Client: The target is a HIT family protein from Halobacteria: MSDCVFCEIVADAESAHRLYEDDRTLAVLDDAPAATGHALVVPKAHHETLTDMPGDLASAVFWTVQRVAAGIEDALDPDGVSVVQSNGAAAGQEIGHAHVHVVPRHGDDDVTVSWPDDGEVDAETARRLRDAL

The starting nanobody, numbered sequentially, is: QVQLVESGGGLVQAGGSLRLSCAASGSISSIFAMGWYRQAPGKQREVVATSFSGLSPVYADSVKGRFTISRDNDKNTVDLQMNNLKPEDTADYYCRARLEEGGVITDKYWGQGTQVTVSS

Structure prediction before any mutation:
């Protein structure tokens, strides 16, 4: 019995408005959209976060994201497109199956994607990250 | 490199018709979308009509019923038949193509534009 809403959507072609599908990825309309055309792209295989996915699956997901964003541009002519993917509850992840929001934007919309910008650069953090990569 | 070559613009009286044509040439993989945009003086560029492979075209509300887009995938051309033209259709019309390969979006190209002027 699946506890994952996206796994259920993958298994049931009639549970969401499907936009695009290939062997490994699925795109659907968000059922509580922030804007007209707000889409979600998911891997068909269940992985909780971006870093849990094999690299080739993560690449396939983002190729589908690009295709969906292009389709949104060509079909809806928005002023912009936001692409948002969050990993972990602190980042706002509410569903434990990796999913990418593709959100059409308009100049006067009330959609917000922003960060505070009052932090300082930390050279030691930069060194530690370089060493890990 | 892909080139888009537009033709068919000009001056026409209100109520008249024009047919715009756009031909894509060069190293063309596959066309995801091909269509027409327009930009009137002092306004933002807007979509007029877009043809997707194997799907019904999309039209701006302001042109539905008056304009018809058609695409020839063998020749990589897209035409825009514009009927019952109005002065508010006056704009520079731009062809655009978006390409793909194996389901992956690759490139986007714009034409040089062709002027359509509709006089009252």
């Amino acid at each position: 019995m699946s506890d994952c809403v996206f796994c259920e959507i993958v298994a049931d072609a009639e549970s969401a408005h499907r936009l695009y599908e290939d062997d490994r990825t699925l795109a659907v309309l968000d059922d509580a959209p922030a804007a007209t055309g707000h889409a979600l792209v998911v891997p068909k295989a269940h992985h909780e976060t971006l870093t849990d996915m094999p690299g080739d699956l993560a690449s396939a997901v983002f190729w589908t994201v690009q295709r969906v964003a292009a389709g949104i541009e060509d079909a809806l002519d928005p002023d912009g497109v936001s692409v948002v993917q969050s990993n972990g509850a602190a980042a706002g992840q509410e569903i434990g199956h990796a999913h990418v929001h593709v959100v059409p934007r308009h100049g006067d919309d009330d959609v917000t994607v922003s960060w505070p910008d009052d932090g300082e650069v930390d050279a030691e953090t930069a060194r530690r990250l370089r060493d890990a990569l | 490199q892909v080139q888009l070559v537009e033709s068919g613009g000009g001056l026409v009286q209100a109520g008249g018709s024009l047919r715009l044509s756009c031909a894509a040439s060069g190293s063309i993989s596959s066309i995801f979308a091909m269509g027409w945009y327009r930009q009137a003086p002092g306004k933002q560029r807007e979509v007029v009509a877009t043809s997707f492979s194997g799907l019904s075209p999309v039209y701006a509300d302001s042109v539905k019923g008056r304009f018809t887009i058609s695409r020839d995938n063998d020749k990589n051309t897209v035409d825009l038949q514009m009927n019952n033209l109005k002065p508010e259709d006056t704009a520079d019309y731009y062809c655009r193509a978006r390409l793909e390969e194996g389901g992956v979006i690759t490139d986007k190209y714009w034409g040089q534009g062709t002027q359509v002027t509709v006089s009252s």

Consultant: Every structure and binding effect here is computed, not measured.

Client: Round one is Phe32→Ile + Thr50→Val + Phe52→Pro + Gly103→Pro. On the target, Phe32 contacts Arg67, Ala70 and Gly71, and Phe52 contacts Asp74 and Ala75; Thr50 hydrogen-bonds to Asp74's backbone, and Gly103's backbone to Arg67. Would this tighten or loosen the grip?

Consultant: Loosen it greatly, by prediction, with no reliable pose emerging. Valine lacks threonine's hydroxyl, and prolines may distort CDR2 and CDR3. The starting design remains the template.

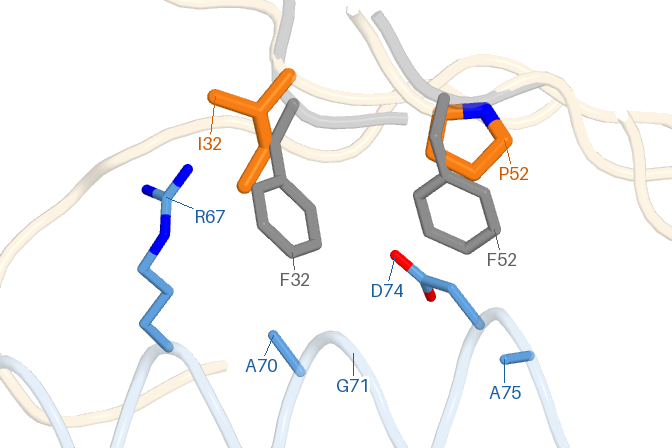
Phe32→Ile and Phe52→Pro beside target Arg67 and Asp74, with old side chains gray, new ones orange and target residues blue. Here and below, any dashes link polar atoms that lie close in one sampled model; the text follows the consensus of the predictions, so the two can differ.

Client: Is Ala33→Tyr + Arg96→Asn + Val104→Leu + Ile105→Asn a gain or a loss? Ala33 touches target Asp74, which Arg96 salt-bridges; Val104 meets target Trp63, and Ile105 meets Gln66, Arg67 and Ala70.

Consultant: Seemingly a large loss, with no dependable placement predicted. Asparagine cannot replace arginine's charge, and tyrosine may crowd position 33.

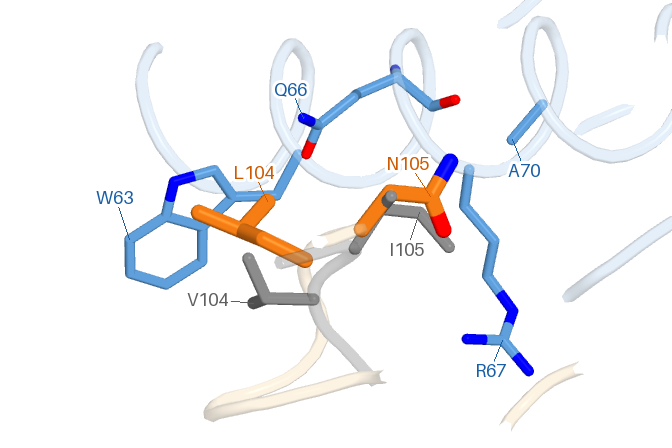
Ile105→Asn and Val104→Leu near target Trp63, Gln66 and Arg67.

Client: What's the verdict on Ala33→Ser + Gly54→Tyr + Leu55→Phe? Ala33 rests against target Asp74; the other two, in CDR2, make no lasting contact.

Consultant: Favorable: much stronger predicted binding, so this becomes the template. Ser33 hydrogen-bonds to target Asp74. Tyr54 lies against target Tyr20, Trp63 and Arg67, and Phe55 against Tyr20, Arg67, Val68 and Gly71. The rings probably bury a largely nonpolar patch between the target's helix and strand, outweighing binder Val47's lost backbone bond to target Asp77. No edit can take sole credit.

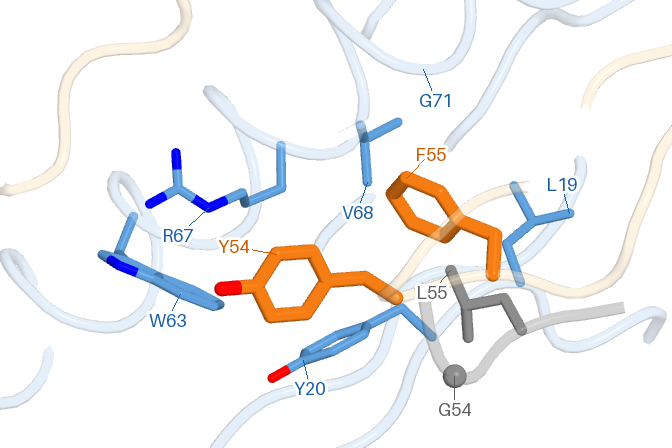
Leu55→Phe and Gly54→Tyr with target Tyr20, Trp63, Arg67 and Val68.

Client: Will Ser33→Asp + Thr50→Pro + Tyr54→Asp + Arg98→Gly engage the target more strongly? Ser33 and Thr50 bond to target Asp74, Tyr54 covers Tyr20, Trp63 and Arg67, and Arg98 salt-bridges Glu73 and Asp74.

Consultant: No, far less strongly, as modelled, and the pose is uncertain. Adding acid while removing arginine probably suits this acidic stretch badly, and a ring goes too.

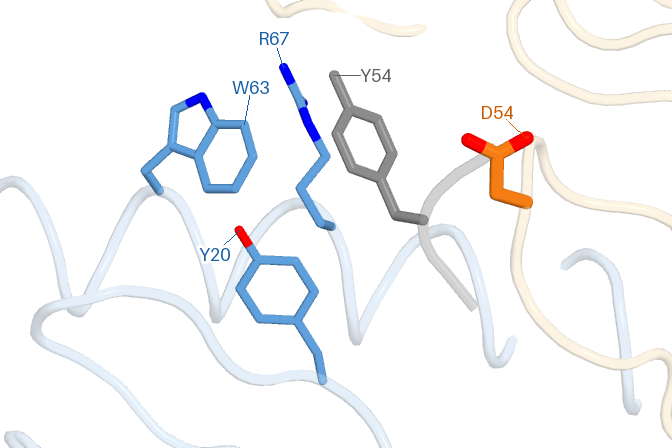
Tyr54→Asp facing target Tyr20, Trp63 and Arg67.

Client: Would Ser33→Thr + Phe52→Tyr + Arg96→Pro tighten or loosen the grip? All three old residues contact target Asp74, and Phe52 also covers Gly71 and Ala75.

Consultant: Loosen it sharply, the prediction says, without a credible pose. Two edits are conservative, so suspicion falls on proline, which removes a salt bridge and may disturb CDR3's base.

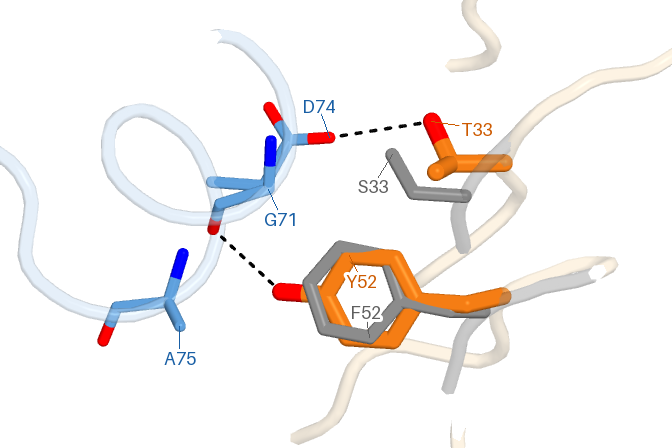
Phe52→Tyr and Ser33→Thr by target Gly71, Asp74 and Ala75.

Client: Gain or loss for Val58→Ala + Ile105→Leu + Asp107→Pro + Lys108→His? Val58 touches target Ala75, and Ile105 touches Gln66, Arg67 and Ala70. Asp107 has no regular partner, while Lys108 only grazes target Asp74 and Asp77.

Consultant: Seemingly a gain in predicted binding, clear though smaller than round three's, and this is now the template. His108 hydrogen-bonds to target Asp74, Ala58 keeps Ala75, and Leu105 keeps Gln66 and Arg67. Binder Gly103's backbone bond returns to target Arg67 from Gln66. The histidine bond may help, as may Pro107 stiffening CDR3 without steady target contact, but neither is isolated.

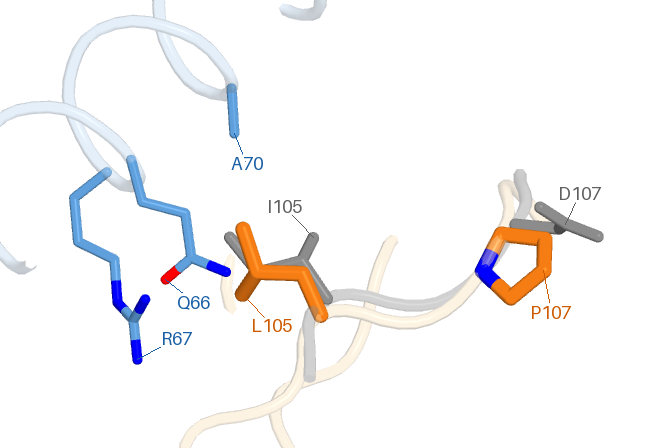
Ile105→Leu and Asp107→Pro with target Gln66, Arg67 and Ala70.

Client: Your verdict on Phe32→Val + Thr50→Ser + Phe55→Asp + Leu105→Trp? Phe32 and Leu105 flank target Arg67, Thr50 bonds to Asp74's backbone, and Phe55 spans Leu19, Tyr20, Arg67, Val68 and Gly71.

Consultant: Unfavorable: much weaker predicted binding, with no settled pose. Aspartate would bring charge onto a mostly greasy patch, and valine offers less surface than phenylalanine.

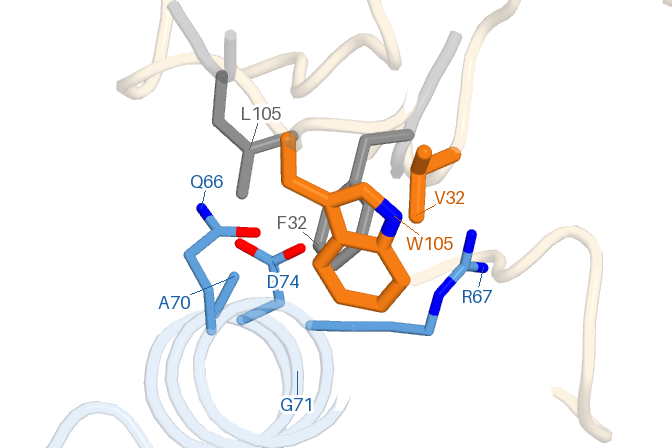
Leu105→Trp and Phe32→Val around target Gln66, Arg67 and Ala70.

Client: Will Phe52→His + Tyr54→Phe + Arg96→Lys + Arg98→Met engage more strongly? Phe52 covers target Gly71, Asp74 and Ala75, Tyr54 reaches Tyr20, Trp63 and Arg67, and both arginines pair with Asp74.

Consultant: No, much less strongly, by prediction; no convincing complex forms. Methionine drops a charge, lysine offers fewer hydrogen bonds than arginine, and histidine is more polar than phenylalanine. Any could contribute.

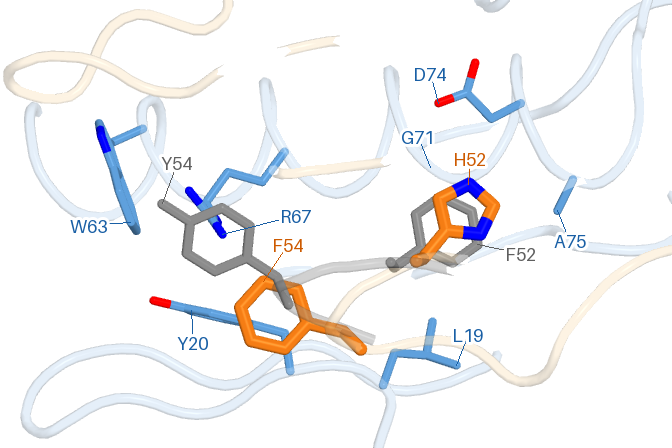
Tyr54→Phe and Phe52→His near target Tyr20, Trp63 and Asp74.

Client: Would Ser33→Ala + Tyr54→Gly + Leu105→Ile + Pro107→Asp tighten or loosen it? Ser33 bonds to target Asp74, Tyr54 meets Tyr20, Trp63 and Arg67, Leu105 meets Gln66 and Arg67, and Pro107 lacks steady contact.

Consultant: Loosen it severely in the model, leaving no trustworthy pose. Losing the hydroxyl and ring probably hurts. Yet all four replacements are starting residues, so the contacts don't fully explain the collapse.

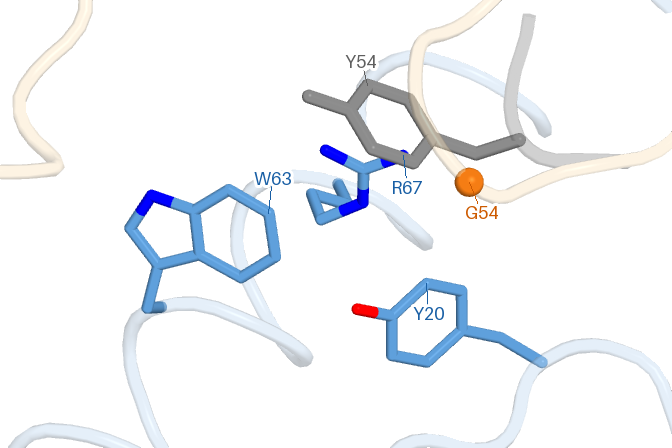
Tyr54→Gly opposite target Tyr20, Trp63 and Arg67.

Client: Is Phe52→Lys + Tyr54→Gly + Arg96→Ile a gain or a loss? Phe52 lies over target Gly71, Asp74 and Ala75, Tyr54 over Tyr20, Trp63 and Arg67, and Arg96 grips Asp74's side chain and backbone.

Consultant: Seemingly a heavy loss, with the predicted placement unresolved. Lysine's charge apparently cannot compensate for removing two rings and an arginine.

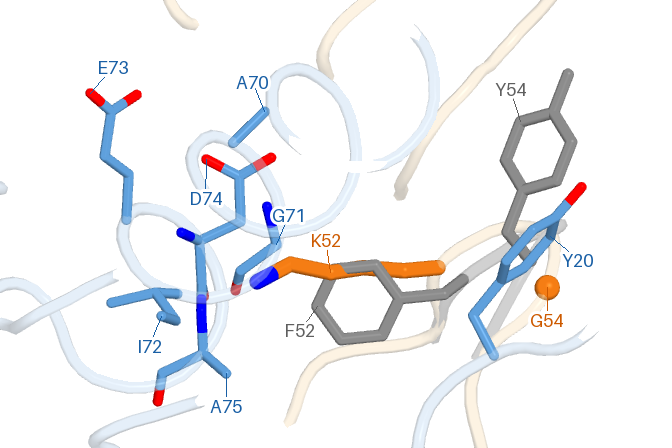
Phe52→Lys and Tyr54→Gly beside target Tyr20, Gly71 and Asp74.

Client: And the verdict on Ser33→Ala + Phe55→Leu + Leu105→Ile? Ser33 bonds to target Asp74, Phe55 spans Leu19, Tyr20, Arg67, Val68 and Gly71, and Leu105 touches Gln66 and Arg67.

Consultant: Unfavorable: far weaker computed binding. Ala33 touches target Asp74 without the hydrogen bond, Leu55 reaches only Leu19 and Tyr20, and Ile105 trades Arg67 for Ala70. Binder Tyr54 also loses target Trp63, and Gly103 its bond to Arg67. Greasiness alone at 55 looks insufficient; the ring seems needed to bridge strand and helix.

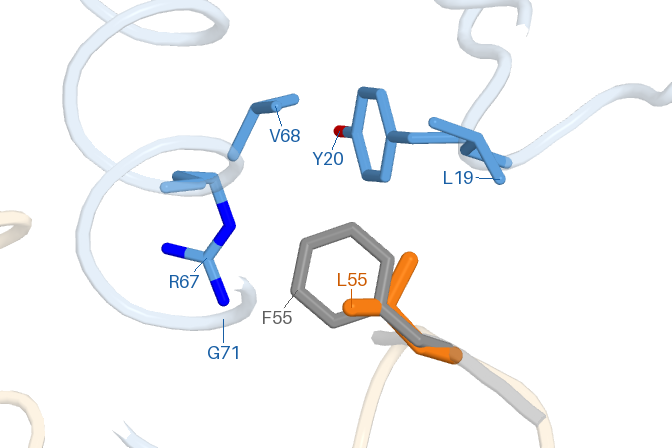
Phe55→Leu among target Leu19, Tyr20, Arg67, Val68 and Gly71.

Client: Will Phe52→His + Phe55→Asp + Arg98→Lys engage more strongly? Both phenylalanines touch target Gly71 and its neighbors, while Arg98 salt-bridges Glu73 and Asp74.

Consultant: No, the model expects far weaker engagement and finds no firm pose. Lysine preserves the charge, so the more polar CDR2 is my main suspect.

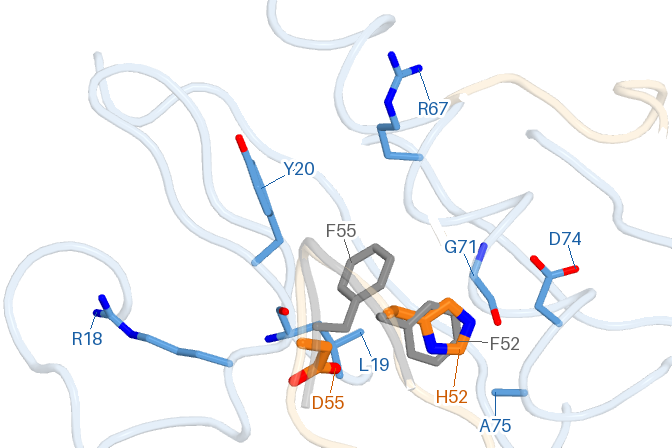
Phe52→His and Phe55→Asp near target Tyr20, Gly71 and Ala75.

Client: Tighter or looser with Phe52→Ala + Arg96→Gly + Gly103→Ser? Phe52 and Arg96 both contact target Asp74, and Gly103's backbone bonds to Arg67.

Consultant: Much looser, by prediction, with the docking left in doubt. Two large side chains vanish from around Asp74, so serine's own effect is unreadable.

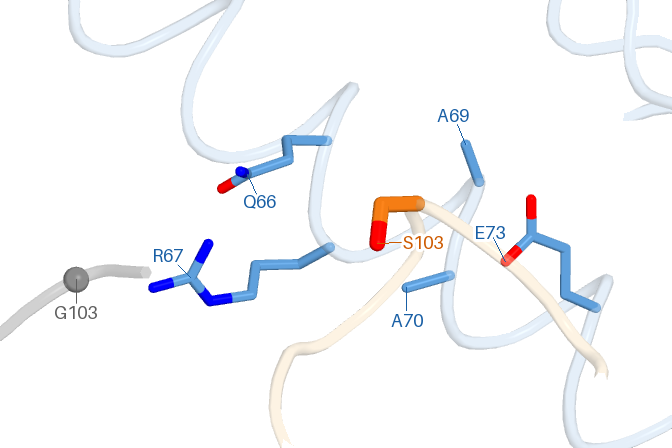
Gly103→Ser by target Gln66, Arg67 and Ala70.

Client: Gain or loss for Phe52→Met + Tyr54→Arg + Gly103→Arg? Phe52 covers target Gly71, Asp74 and Ala75; Tyr54 and Gly103 both contact Arg67, with Tyr54 also on Tyr20 and Trp63.

Consultant: Seemingly a major loss in modelled binding. Met52 keeps only target Ala75. Arg54 retains Tyr20 but sits near target Arg67, probably repelling it. Arg103 gains contact and a backbone bond with target Trp63, but binder Phe55 slips off Arg67, Val68 and Gly71.

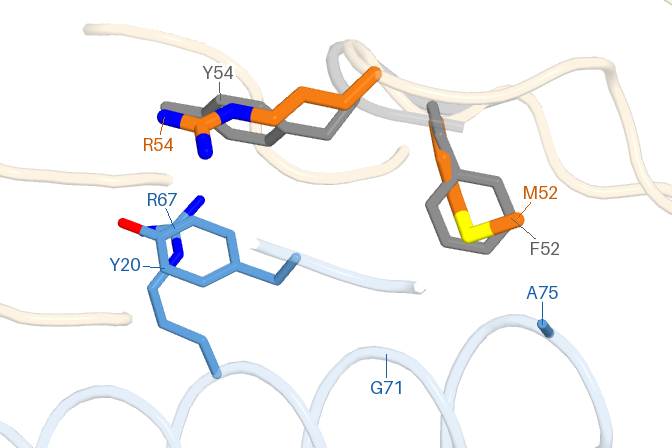
Tyr54→Arg and Phe52→Met with target Tyr20, Arg67 and Ala75.

Client: What's the verdict on Phe32→Asp + Ser33→Pro + Ala58→Gly + Glu100→Pro? Phe32 covers target Arg67, Ala70 and Gly71, Ser33 bonds to Asp74, Ala58 touches Ala75, and Glu100 salt-bridges Arg67.

Consultant: Unfavorable: much weaker predicted binding, and no pose worth interpreting. The prolines remove polar partners, while Asp32 would probably sit uncomfortably near target Asp74.

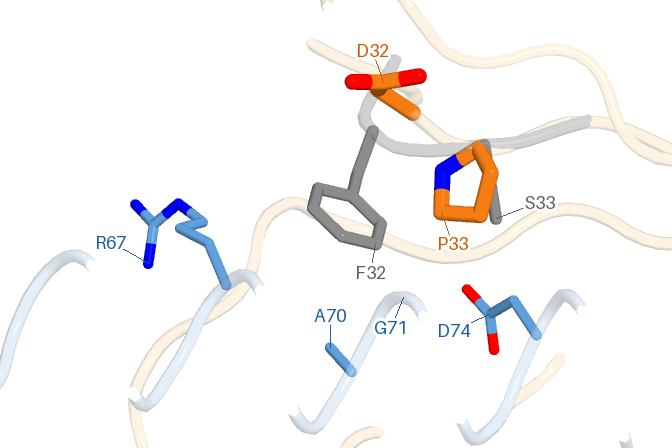
Phe32→Asp and Ser33→Pro facing target Arg67, Gly71 and Asp74.

Client: Will Phe32→Glu + Ala58→Phe + Arg96→Lys + Gly103→Gln engage more strongly? Phe32 and Gly103 contact target Arg67, Ala58 touches Ala75, and Arg96 holds Asp74.

Consultant: No, far less strongly, as computed. Glu32 loses the ring's packing and approaches target Asp74, suggesting repulsion. Lys96 keeps the salt bridge but not the backbone bond, and Gln103 merely brushes target Gln66. Phe58 adds target Leu76, apparently too little to compensate.

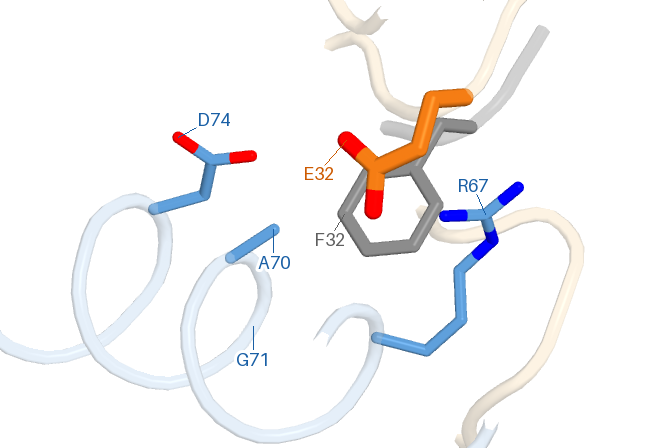
Phe32→Glu beside target Arg67, Ala70, Gly71 and Asp74.

Client: Which design comes out best?

Consultant: The round six template, carrying Ala33→Ser + Gly54→Tyr + Leu55→Phe + Val58→Ala + Ile105→Leu + Asp107→Pro + Lys108→His. Its interface is confidently modelled, with predicted binding far above the start's.

Its sequence is: QVQLVESGGGLVQAGGSLRLSCAASGSISSIFSMGWYRQAPGKQREVVATSFSYFSPAYADSVKGRFTISRDNDKNTVDLQMNNLKPEDTADYYCRARLEEGGVLTPHYWGQGTQVTVSS

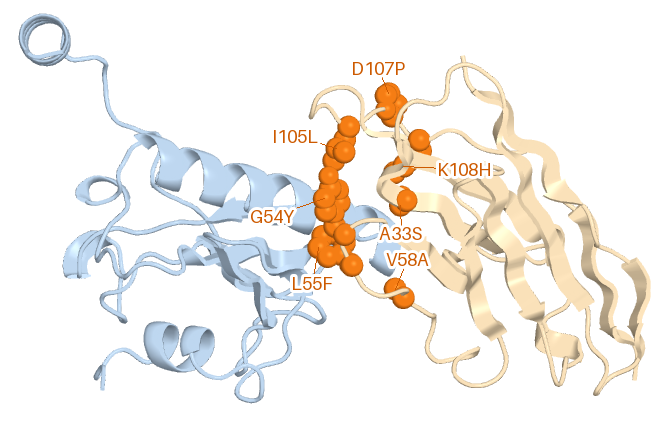
The final complex, target pale blue and binder pale orange, with side chains changed from the start as orange spheres.

Client: What does this target want from a binder?

Consultant: The predictions favor aromatic cover beside a polar network, although the edits come in groups, so individual roles are inferred. Binder Phe32 and Phe52 lie over the target helix around Gly71, where small residues leave room for rings, while Tyr54 and Phe55 link that helix to the strand at Tyr20.

Target Asp74 is the polar hub, favoring hydroxyls at binder 33 and 50, arginines at 96 and 98, and histidine at 108. Target Arg67 suits binder Glu100's charge, Gly103's backbone and Leu105's nonpolar side chain.

Avoid acids at binder 32, 33 and 55, positive charge at 54, shrinking the rings, stripping the arginines, and prolines at contact positions.